Editing a nanobody against a Bacteroidales DUF3244 protein

The target is a DUF3244 domain-containing protein from Bacteroidales, possibly a single domain of it: MMCFQIYAESKPSSNKNEGQQQLIRIFTSNSNRPRCPGRHLTCMYAGDHVTIDLPESISFAEIDIKDNETSVVTGVITYSDPTMYFESLSGSYDIFVITHSLDGTEQQYTATLNF

The starting design is a nanobody (VHH) of 117 residues: EVQLVESGGGLVQPGGSLRLSCVGSGRGFEFYGKGWYRQAPGQEPEFLARIYYDGRTEYADSVKGRFTISRDLAKSTVYLQMDYLKPEDTAVYYCNARLRFSDSDAWGQGTQVTVSS

Computed backbone of the complex, before any changes:
């Protein structure tokens, strides 16, 4: 049984490079890590900024946007100032986010953003 | 963008003391890990000390007990107190700020320290 996409629909969107993406938590092989489904962050973005919907428990978050493996934008956001601006990007990039909780816990998240 | 400006370098006699200062600016600077490195001509840069966001400190074995890193959060300033200076401490000293994930650090332009009689 095969699933074919017969209807390819390409509609022009608005002129804005706006999007929304779920940041997926990354696990490392270090020690016993929590396996909580649904632990993710919402990223809203346009060509010159990203906004991360941080919970209040987060003291700050580090942001690293990479073209392949090379960092092109880095910075910090907080719960009260959750938007990072930069020179306009276009194309596909990977975003990495490290959240630092008030209790000292760190969590890592990633997604691909298409600016 | 984080920017760093070092000061306090100079000429000092062996056994003397100096305090280096690094004034930082930029969004989120308080959350960066801040550190000091030095480089003598023809040598690789050497890590000296780091102070983390939460105030914890880390030192290279070569300077532990002689150098002290500290900060003044209100002034966005990081200090390196250097005591019992030796001629081998002669180098350009660099302030550094970094995030955990970043492949690039912020660096100052450096300040010269010369230990000579």
């Amino acid at each position: 049984m095969m699933c074919f996409q017969i209807y390819a629909e390409s509609k022009p969107s608005s002129n804005k490079n706006e999007g929304q993406q779920q940041l997926i938590r990354i696990f490392t092989s270090n020690s016993n890590r929590p396996r909580c489904p649904g632990r993710h962050l919402t990223c809203m973005y346009a060509g010159d900024h990203v906004t991360i919907d941080l919970p209040e428990s987060i003291s700050f978050a580090e942001i690293d946007i990479k073209d392949n493996e090379t960092s092109v934008v880095t910075g910090v956001i907080t719960y009260s100032d959750p938007t990072m601006y930069f020179e306009s990007l276009s194309g596909s990039y990977d975003i990495f986010v490290i959240t630092h909780s008030l209790d000292g816990t760190e969590q890592q998240y990633t997604a691909t953003l298409n600016f | 963008e984080v920017q760093l400006v070092e000061s306090g370098g100079g000429l000092v006699q062996p056994g003397g003391s100096l305090r280096l200062s690094c004034v930082g600016s930029g969004r989120g600077f308080e959350f960066y890990g801040k550190g000091w490195y030095r480089q003598a001509p023809g040598q690789e840069p050497e890590f000296l000390a780091r102070i983390y966001y939460d105030g914890r400190t880390e030192y290279a074995d070569s300077v532990k007990g002689r150098f002290t890193i500290s900060r003044d959060l209100a002034k966005s300033t990081v200090y390196l107190q250097m005591d019992y200076l030796k001629p081998e401490d002669t180098a350009v000293y660099y302030c550094n700020a970094r995030l955990r994930f970043s492949d690039s650090d912020a660096w100052g332009q450096g300040t010269q320290v010369t230990v000579s009689s």

All structures and binding outcomes here are computed, not measured. Residues are numbered sequentially along each chain, not by an antibody scheme.

The binder sits mainly against the target's strands. In CDR1, its Arg27 forms a salt bridge with target Asp81 and hydrogen-bonds to the target backbone at Val76, Asp81 and Thr83. Binder Phe31 and, from CDR2, Tyr53 meet at target Phe60. In CDR3, binder Leu99, Arg100 and Phe101 gather around target Glu62, while Arg100 and Asp103 form salt bridges with target Glu106 and Lys66, respectively. Each mutant edits the binder and is compared with the parent sequence, the best design up to that point.

Mutant 1. The edit p.Phe31Pro replaces a CDR1 ring that rests on target Phe60, Val76 and Thr78. Would it be worth keeping for binding? Result: No, predicted binding declines sharply, and no reliable bound arrangement emerges. Proline probably cannot cover this largely nonpolar patch, and its constrained backbone may also reshape the loop.

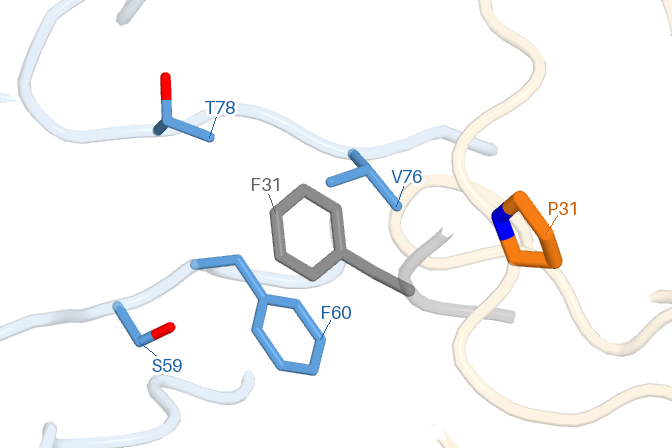
p.Phe31Pro laid onto the parent's pose near target Phe60, Val76 and Thr78, with the old side chain gray, the new one orange and target residues blue. In every panel, a dashed line is a polar contact in that particular model; the text counts only contacts that most of the models share.

Mutant 2. Binder Tyr53 in CDR2 leans on target Phe60. How does p.Tyr53Leu alter recognition of the target? Result: Predicted recognition is essentially unchanged, so the parent sequence stays. Leucine also reaches Phe60, and binder Ser104 gains a hydrogen bond to target Thr74. A nonpolar contact seems sufficient here, with or without a ring.

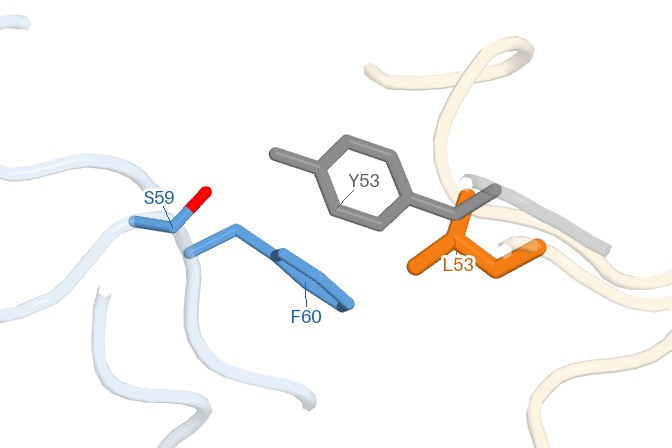
p.Tyr53Leu beside target Ser59 and Phe60.

Mutant 3. Binder Leu99 in CDR3 lies against target Glu62, Gly75 and Val76. Up, down or flat: how does p.Leu99Arg affect binding? Result: Far down in the prediction, with no dependable placement on the target. The nearby glutamate might seem to invite arginine, but a long, charged side chain probably fits poorly against the glycine and valine.

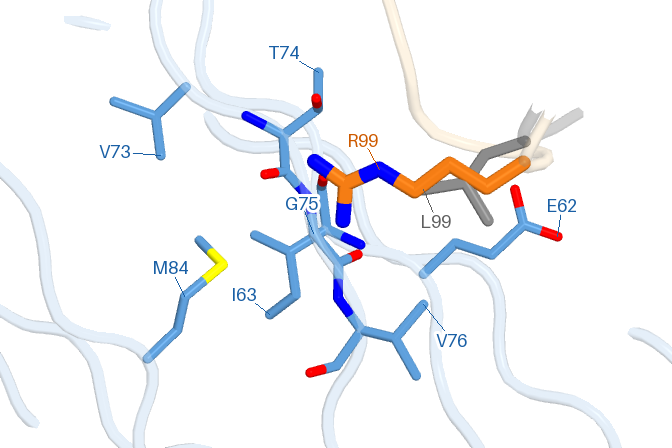
p.Leu99Arg laid onto the parent's pose near target Glu62, Gly75 and Val76.

Mutant 4. Binder Phe101 in CDR3 touches target Ile98 and Gln108, and its backbone hydrogen-bonds to target Glu62. With p.Phe101Ile, does the binder become less sticky? Result: No, it is predicted to become stickier, and this mutant becomes the parent sequence. Isoleucine keeps the backbone bond and nestles among target Glu62, Ile63, Asp64, Phe96, Val97 and Ile98. The smaller, branched side chain appears to settle onto the strands more closely than the ring can.

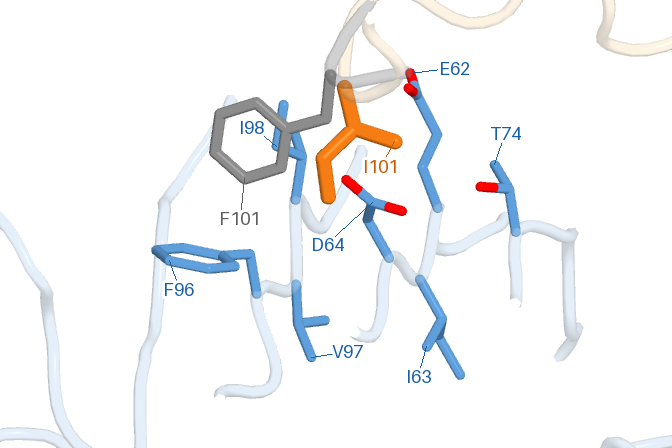
p.Phe101Ile among target Glu62, Ile63, Asp64, Phe96, Val97 and Ile98.

Mutant 5. Binder Gly28 in CDR1 only grazes target Val76. Does p.Gly28Asn disrupt association? Result: No, predicted association is promoted, and the edit joins Ile101 in the parent sequence. Asn28 rests on Val76 and hydrogen-bonds to its backbone, a bond that binder Arg27 gives up. Binder Tyr32 now touches Val76 too. A small polar side chain likely suits this spot because it can satisfy an exposed backbone group while adding close contact.

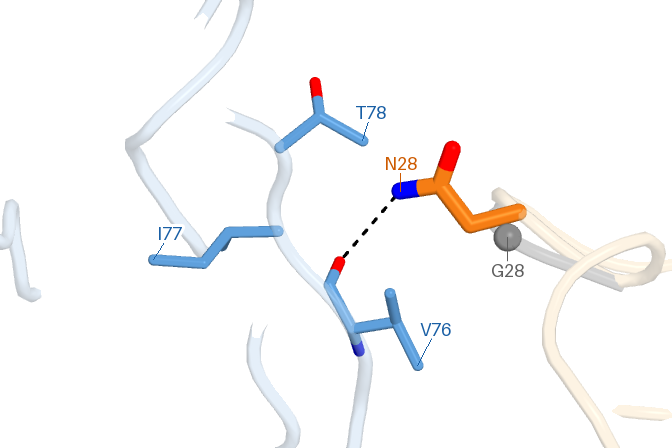
p.Gly28Asn beside target Val76, Ile77 and Thr78.

Mutant 6. Binder Ile101 contacts target Glu62 through Asp64 and Phe96 through Ile98. What does p.Ile101Phe, which restores the ring with Asn28 now present, do to binding? Result: It weakens predicted binding. The ring touches target Phe96, Ile98 and Gln108 but loses the backbone bond to Glu62. Binder Arg100 gains contact with target Ile98, and binder Asp103 a hydrogen bond to target Ser71, yet these do not compensate. Again the ring seems too bulky to seat closely.

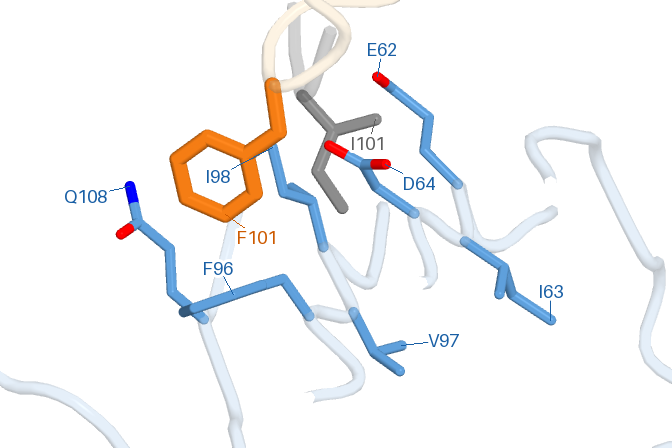
p.Ile101Phe near target Glu62, Phe96, Ile98 and Gln108.

Mutant 7. Binder Ser102 in CDR3 sits against target Thr74. Would p.Ser102Asn be worth adopting? Result: No, predicted binding falls steeply. Asparagine does form a hydrogen bond to Thr74, so the contacts do not explain the loss. There may simply be little room for a larger side chain.

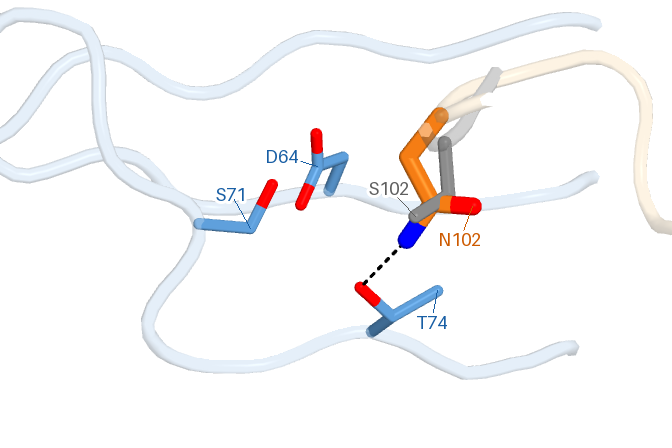
p.Ser102Asn near target Asp64, Ser71 and Thr74.

Mutant 8. Binder Asp54 in CDR2 has no lasting contact with the target. How does p.Asp54Asn alter recognition? Result: Modelled recognition stays about the same, and the edit is not kept. Asparagine makes no lasting contact either, so removing the charge presumably matters little this far from the target.

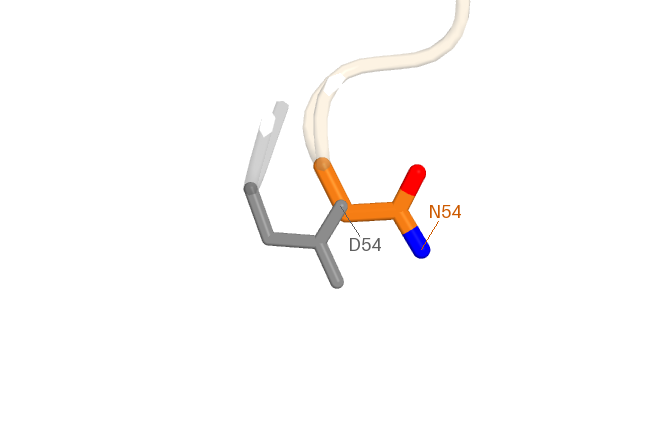
p.Asp54Asn, with no target residue close enough to be drawn.

Mutant 9. The edit p.Leu99Met puts an unbranched side chain where binder leucine meets target Glu62, Gly75 and Val76. Does binding go up, down or stay flat? Result: Predicted binding goes far down. Methionine keeps all three neighbours and adds target Thr74, so lost contacts are not the explanation. Its length and flexibility may make for a poorer fit, suggesting that being nonpolar is not enough here.

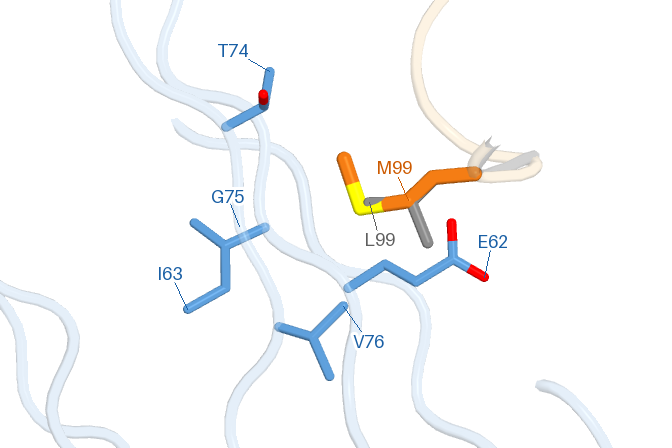
p.Leu99Met against target Glu62, Thr74, Gly75 and Val76.

Mutant 10. Binder Arg27 in CDR1 forms a salt bridge with target Asp81 and a hydrogen bond to the backbone of target Thr83. Does p.Arg27Tyr make the binder less sticky? Result: Yes, it is predicted to be less sticky. Tyrosine hydrogen-bonds to Asp81, but the charge pairing and the Thr83 bond are gone. A neutral hydroxyl likely cannot replace arginine's positive charge and multiple hydrogen-bond donors.

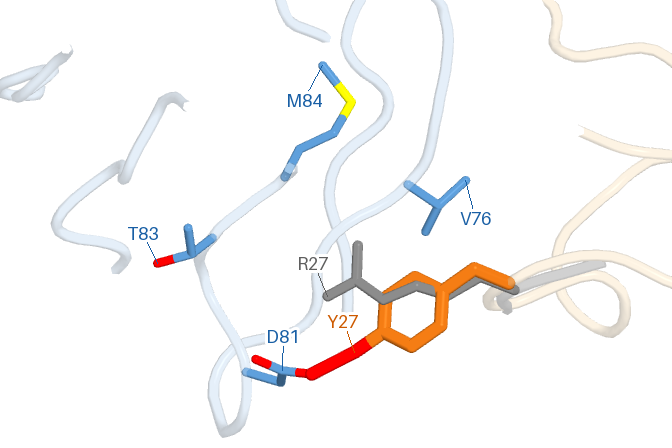
p.Arg27Tyr near target Asp81 and Thr83.

Mutant 11. The edit p.Ile101Tyr brings a ring and hydroxyl to where binder isoleucine spans the target strands bearing Glu62 and Ile98. Does it disrupt association? Result: Yes, predicted association is weakened. Tyrosine keeps the backbone bond to Glu62 and adds a hydrogen bond to target Glu106, but packs only against Ile98. The new bond apparently does not repay the loss of snug contact.

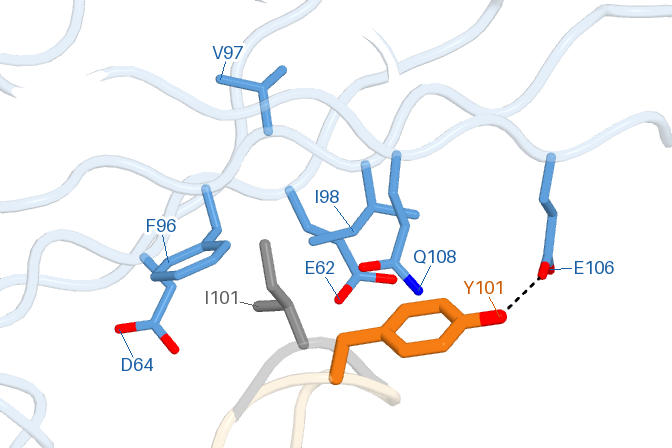
p.Ile101Tyr near target Glu62, Ile98 and Glu106.

Mutant 12. Binder Ile101 has target Glu62, Asp64, Phe96 and Ile98 among its neighbours. What does p.Ile101Asp do to binding? Result: It greatly weakens predicted binding, leaving no trustworthy model of the complex. Aspartate is compact, but its charge is probably repelled by the two acidic residues and poorly accommodated by the nonpolar ones.

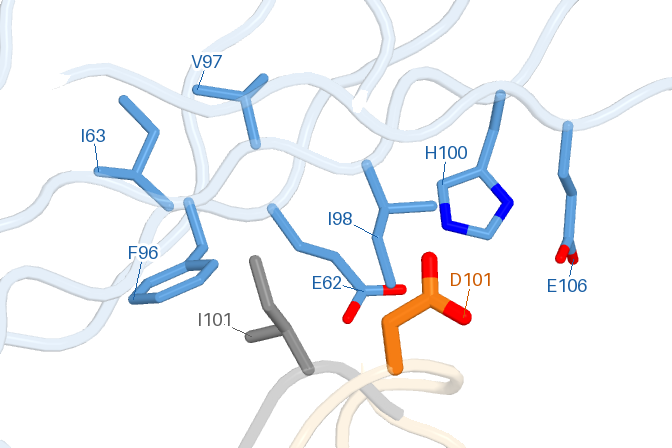
p.Ile101Asp laid onto the parent's pose near target Glu62, Phe96 and Ile98.

Mutant 13. The edit p.Leu99Asn swaps the binder leucine on target Glu62, Gly75 and Val76 for a polar residue of similar shape. Is it worth keeping? Result: No, predicted binding drops heavily, and the binder finds no convincing position. Shape alone seems insufficient, perhaps because the amide would shed water without finding hydrogen-bond partners.

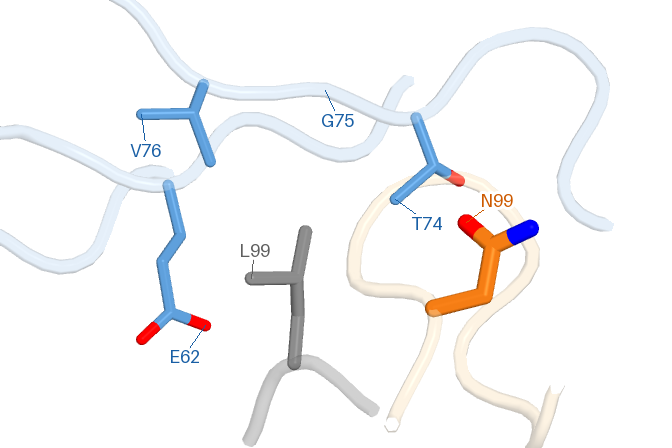
p.Leu99Asn laid onto the parent's pose near target Glu62, Gly75 and Val76.

Mutant 14. The edit p.Ile101Val removes one carbon from the binder side chain lying across target Glu62 through Asp64 and Phe96 through Ile98. How does it alter recognition? Result: Predicted recognition improves, and the parent sequence now carries Asn28 and Val101. Valine retains all of isoleucine's partners and the backbone bond to Glu62, while binder Ser102 gains contact with target Asp64. The shorter side chain may let CDR3 sit closer.

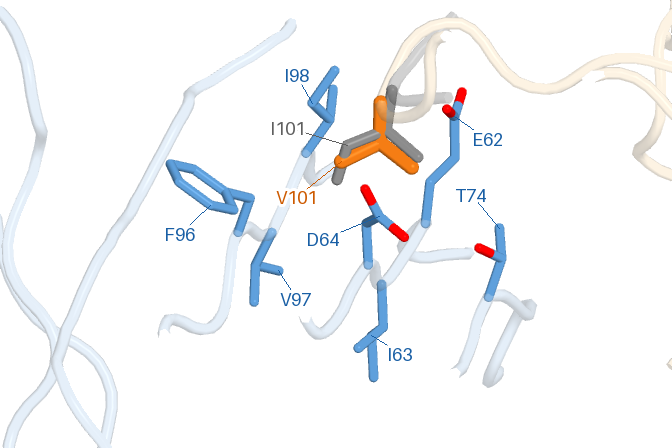
p.Ile101Val among target Glu62, Ile63, Asp64, Phe96, Val97 and Ile98.

Mutant 15. Binder Tyr32 in CDR1 rests on target Val76. Up, down or flat: what follows from p.Tyr32Glu? Result: Far down in the prediction, with no reliable docking arrangement. Glutamate likely offers poor cover for the valine and brings a negative charge close to target Glu62.

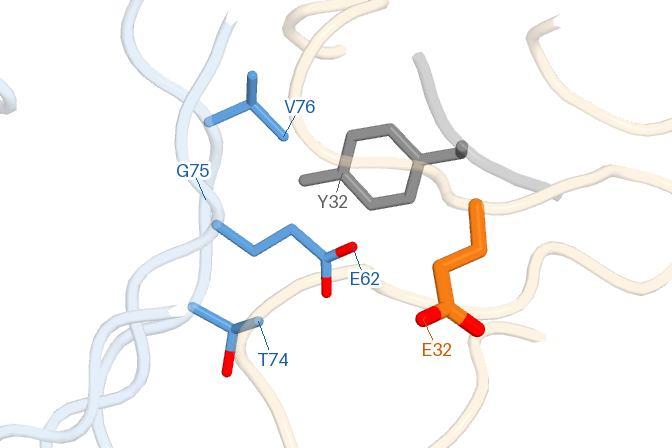
p.Tyr32Glu laid onto the parent's pose near target Glu62 and Val76.

Mutant 16. Binder Asn28 touches target Val76 and hydrogen-bonds to its backbone. With p.Asn28Trp, does the binder become less sticky? Result: Yes, much less sticky by prediction. Tryptophan lies on target Gly75 and Val76 without that bond. Binder Arg27 loses its bonds to the target backbone at Asp81 and Thr83, and binder Tyr32 leaves Val76. Although binder Asp103 gains a salt bridge with target Lys66, the large ring seems to push CDR1 out of place.

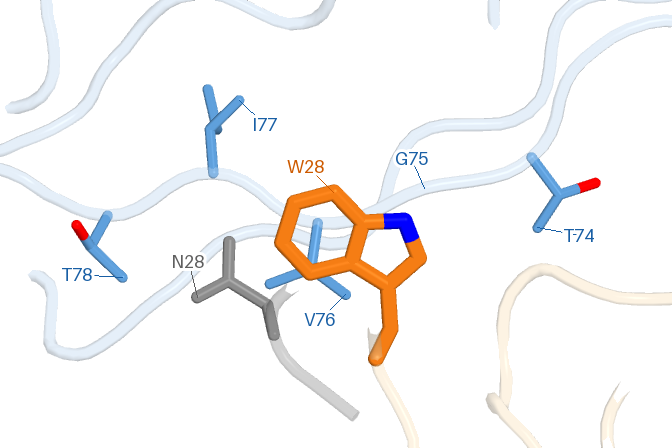
p.Asn28Trp near target Gly75 and Val76.

Mutant 17. The edit p.Leu99Ile moves the branch point of the binder side chain facing target Glu62, Gly75 and Val76. Does it disrupt association? Result: No, predicted association is largely unaffected, and the parent sequence keeps leucine. Isoleucine holds the same contacts and adds target Thr74. Methionine has those very partners yet fares far worse, which suggests that a compact, branched, nonpolar shape is what counts.

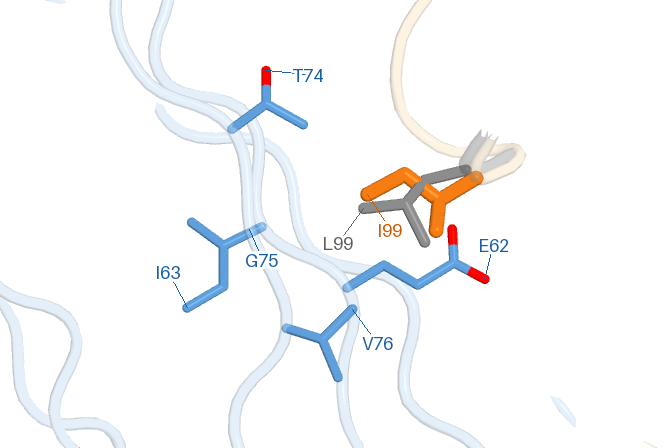
p.Leu99Ile against target Glu62, Thr74, Gly75 and Val76.

Mutant 18. The edit p.Leu99Asn returns, now alongside Val101, again replacing the binder leucine on target Glu62, Gly75 and Val76. What does it do to binding? Result: It severely weakens predicted binding, and once more no credible complex forms. The nearby valine apparently does nothing to make a polar side chain acceptable here.

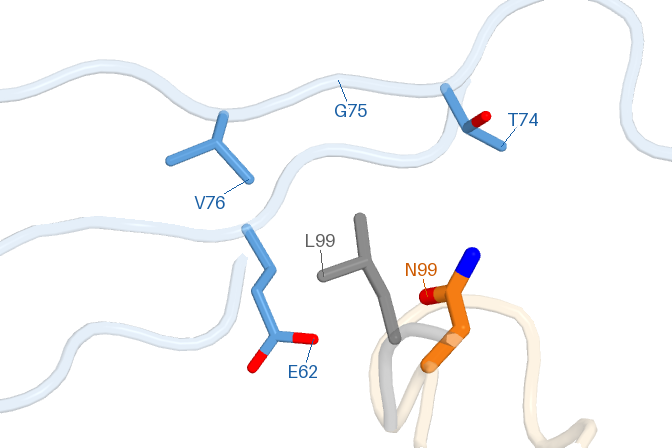
p.Leu99Asn laid onto the parent's pose beside target Glu62, Thr74, Gly75 and Val76.

The best design overall is mutant 14, which differs from the start by p.Gly28Asn and p.Phe101Val. Its predicted binding is far better than the starting design's, although the modelled interface carries only moderate confidence.

Its sequence is: EVQLVESGGGLVQPGGSLRLSCVGSGRNFEFYGKGWYRQAPGQEPEFLARIYYDGRTEYADSVKGRFTISRDLAKSTVYLQMDYLKPEDTAVYYCNARLRVSDSDAWGQGTQVTVSS

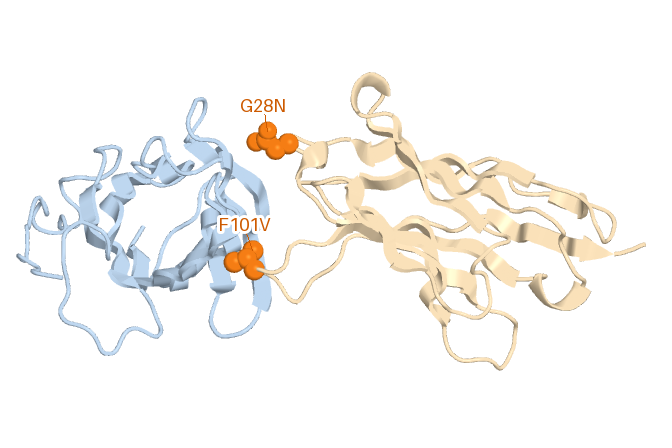
The whole final complex, with the target pale blue, the binder pale orange and side chains that differ from the start as orange spheres.

What does this target want from a binder? In CDR3, the predictions favor compact, branched, nonpolar side chains at two positions: leucine or isoleucine at 99, over target Gly75 and Val76, and valine ahead of isoleucine at 101, across the strands bearing target Glu62 and Ile98. Serine is preferred to asparagine at 102. Binder Arg100 pairs with target Glu106, though no mutant tests its importance.

In CDR1, the predictions favor arginine at 27 for target Asp81, a small hydrogen-bonding asparagine at 28 for the backbone of target Val76, and the existing rings at 31 and 32 to cover that valine and its surroundings. CDR2 looks more forgiving, accepting leucine at 53 and asparagine at 54.

The predictions argue against rings or negative charge at binder position 101, polar or long flexible side chains at 99, bulk at 28, proline at 31 and glutamate at 32. On this surface, an extra hydrogen bond or contact does not appear to make up for a poorer fit.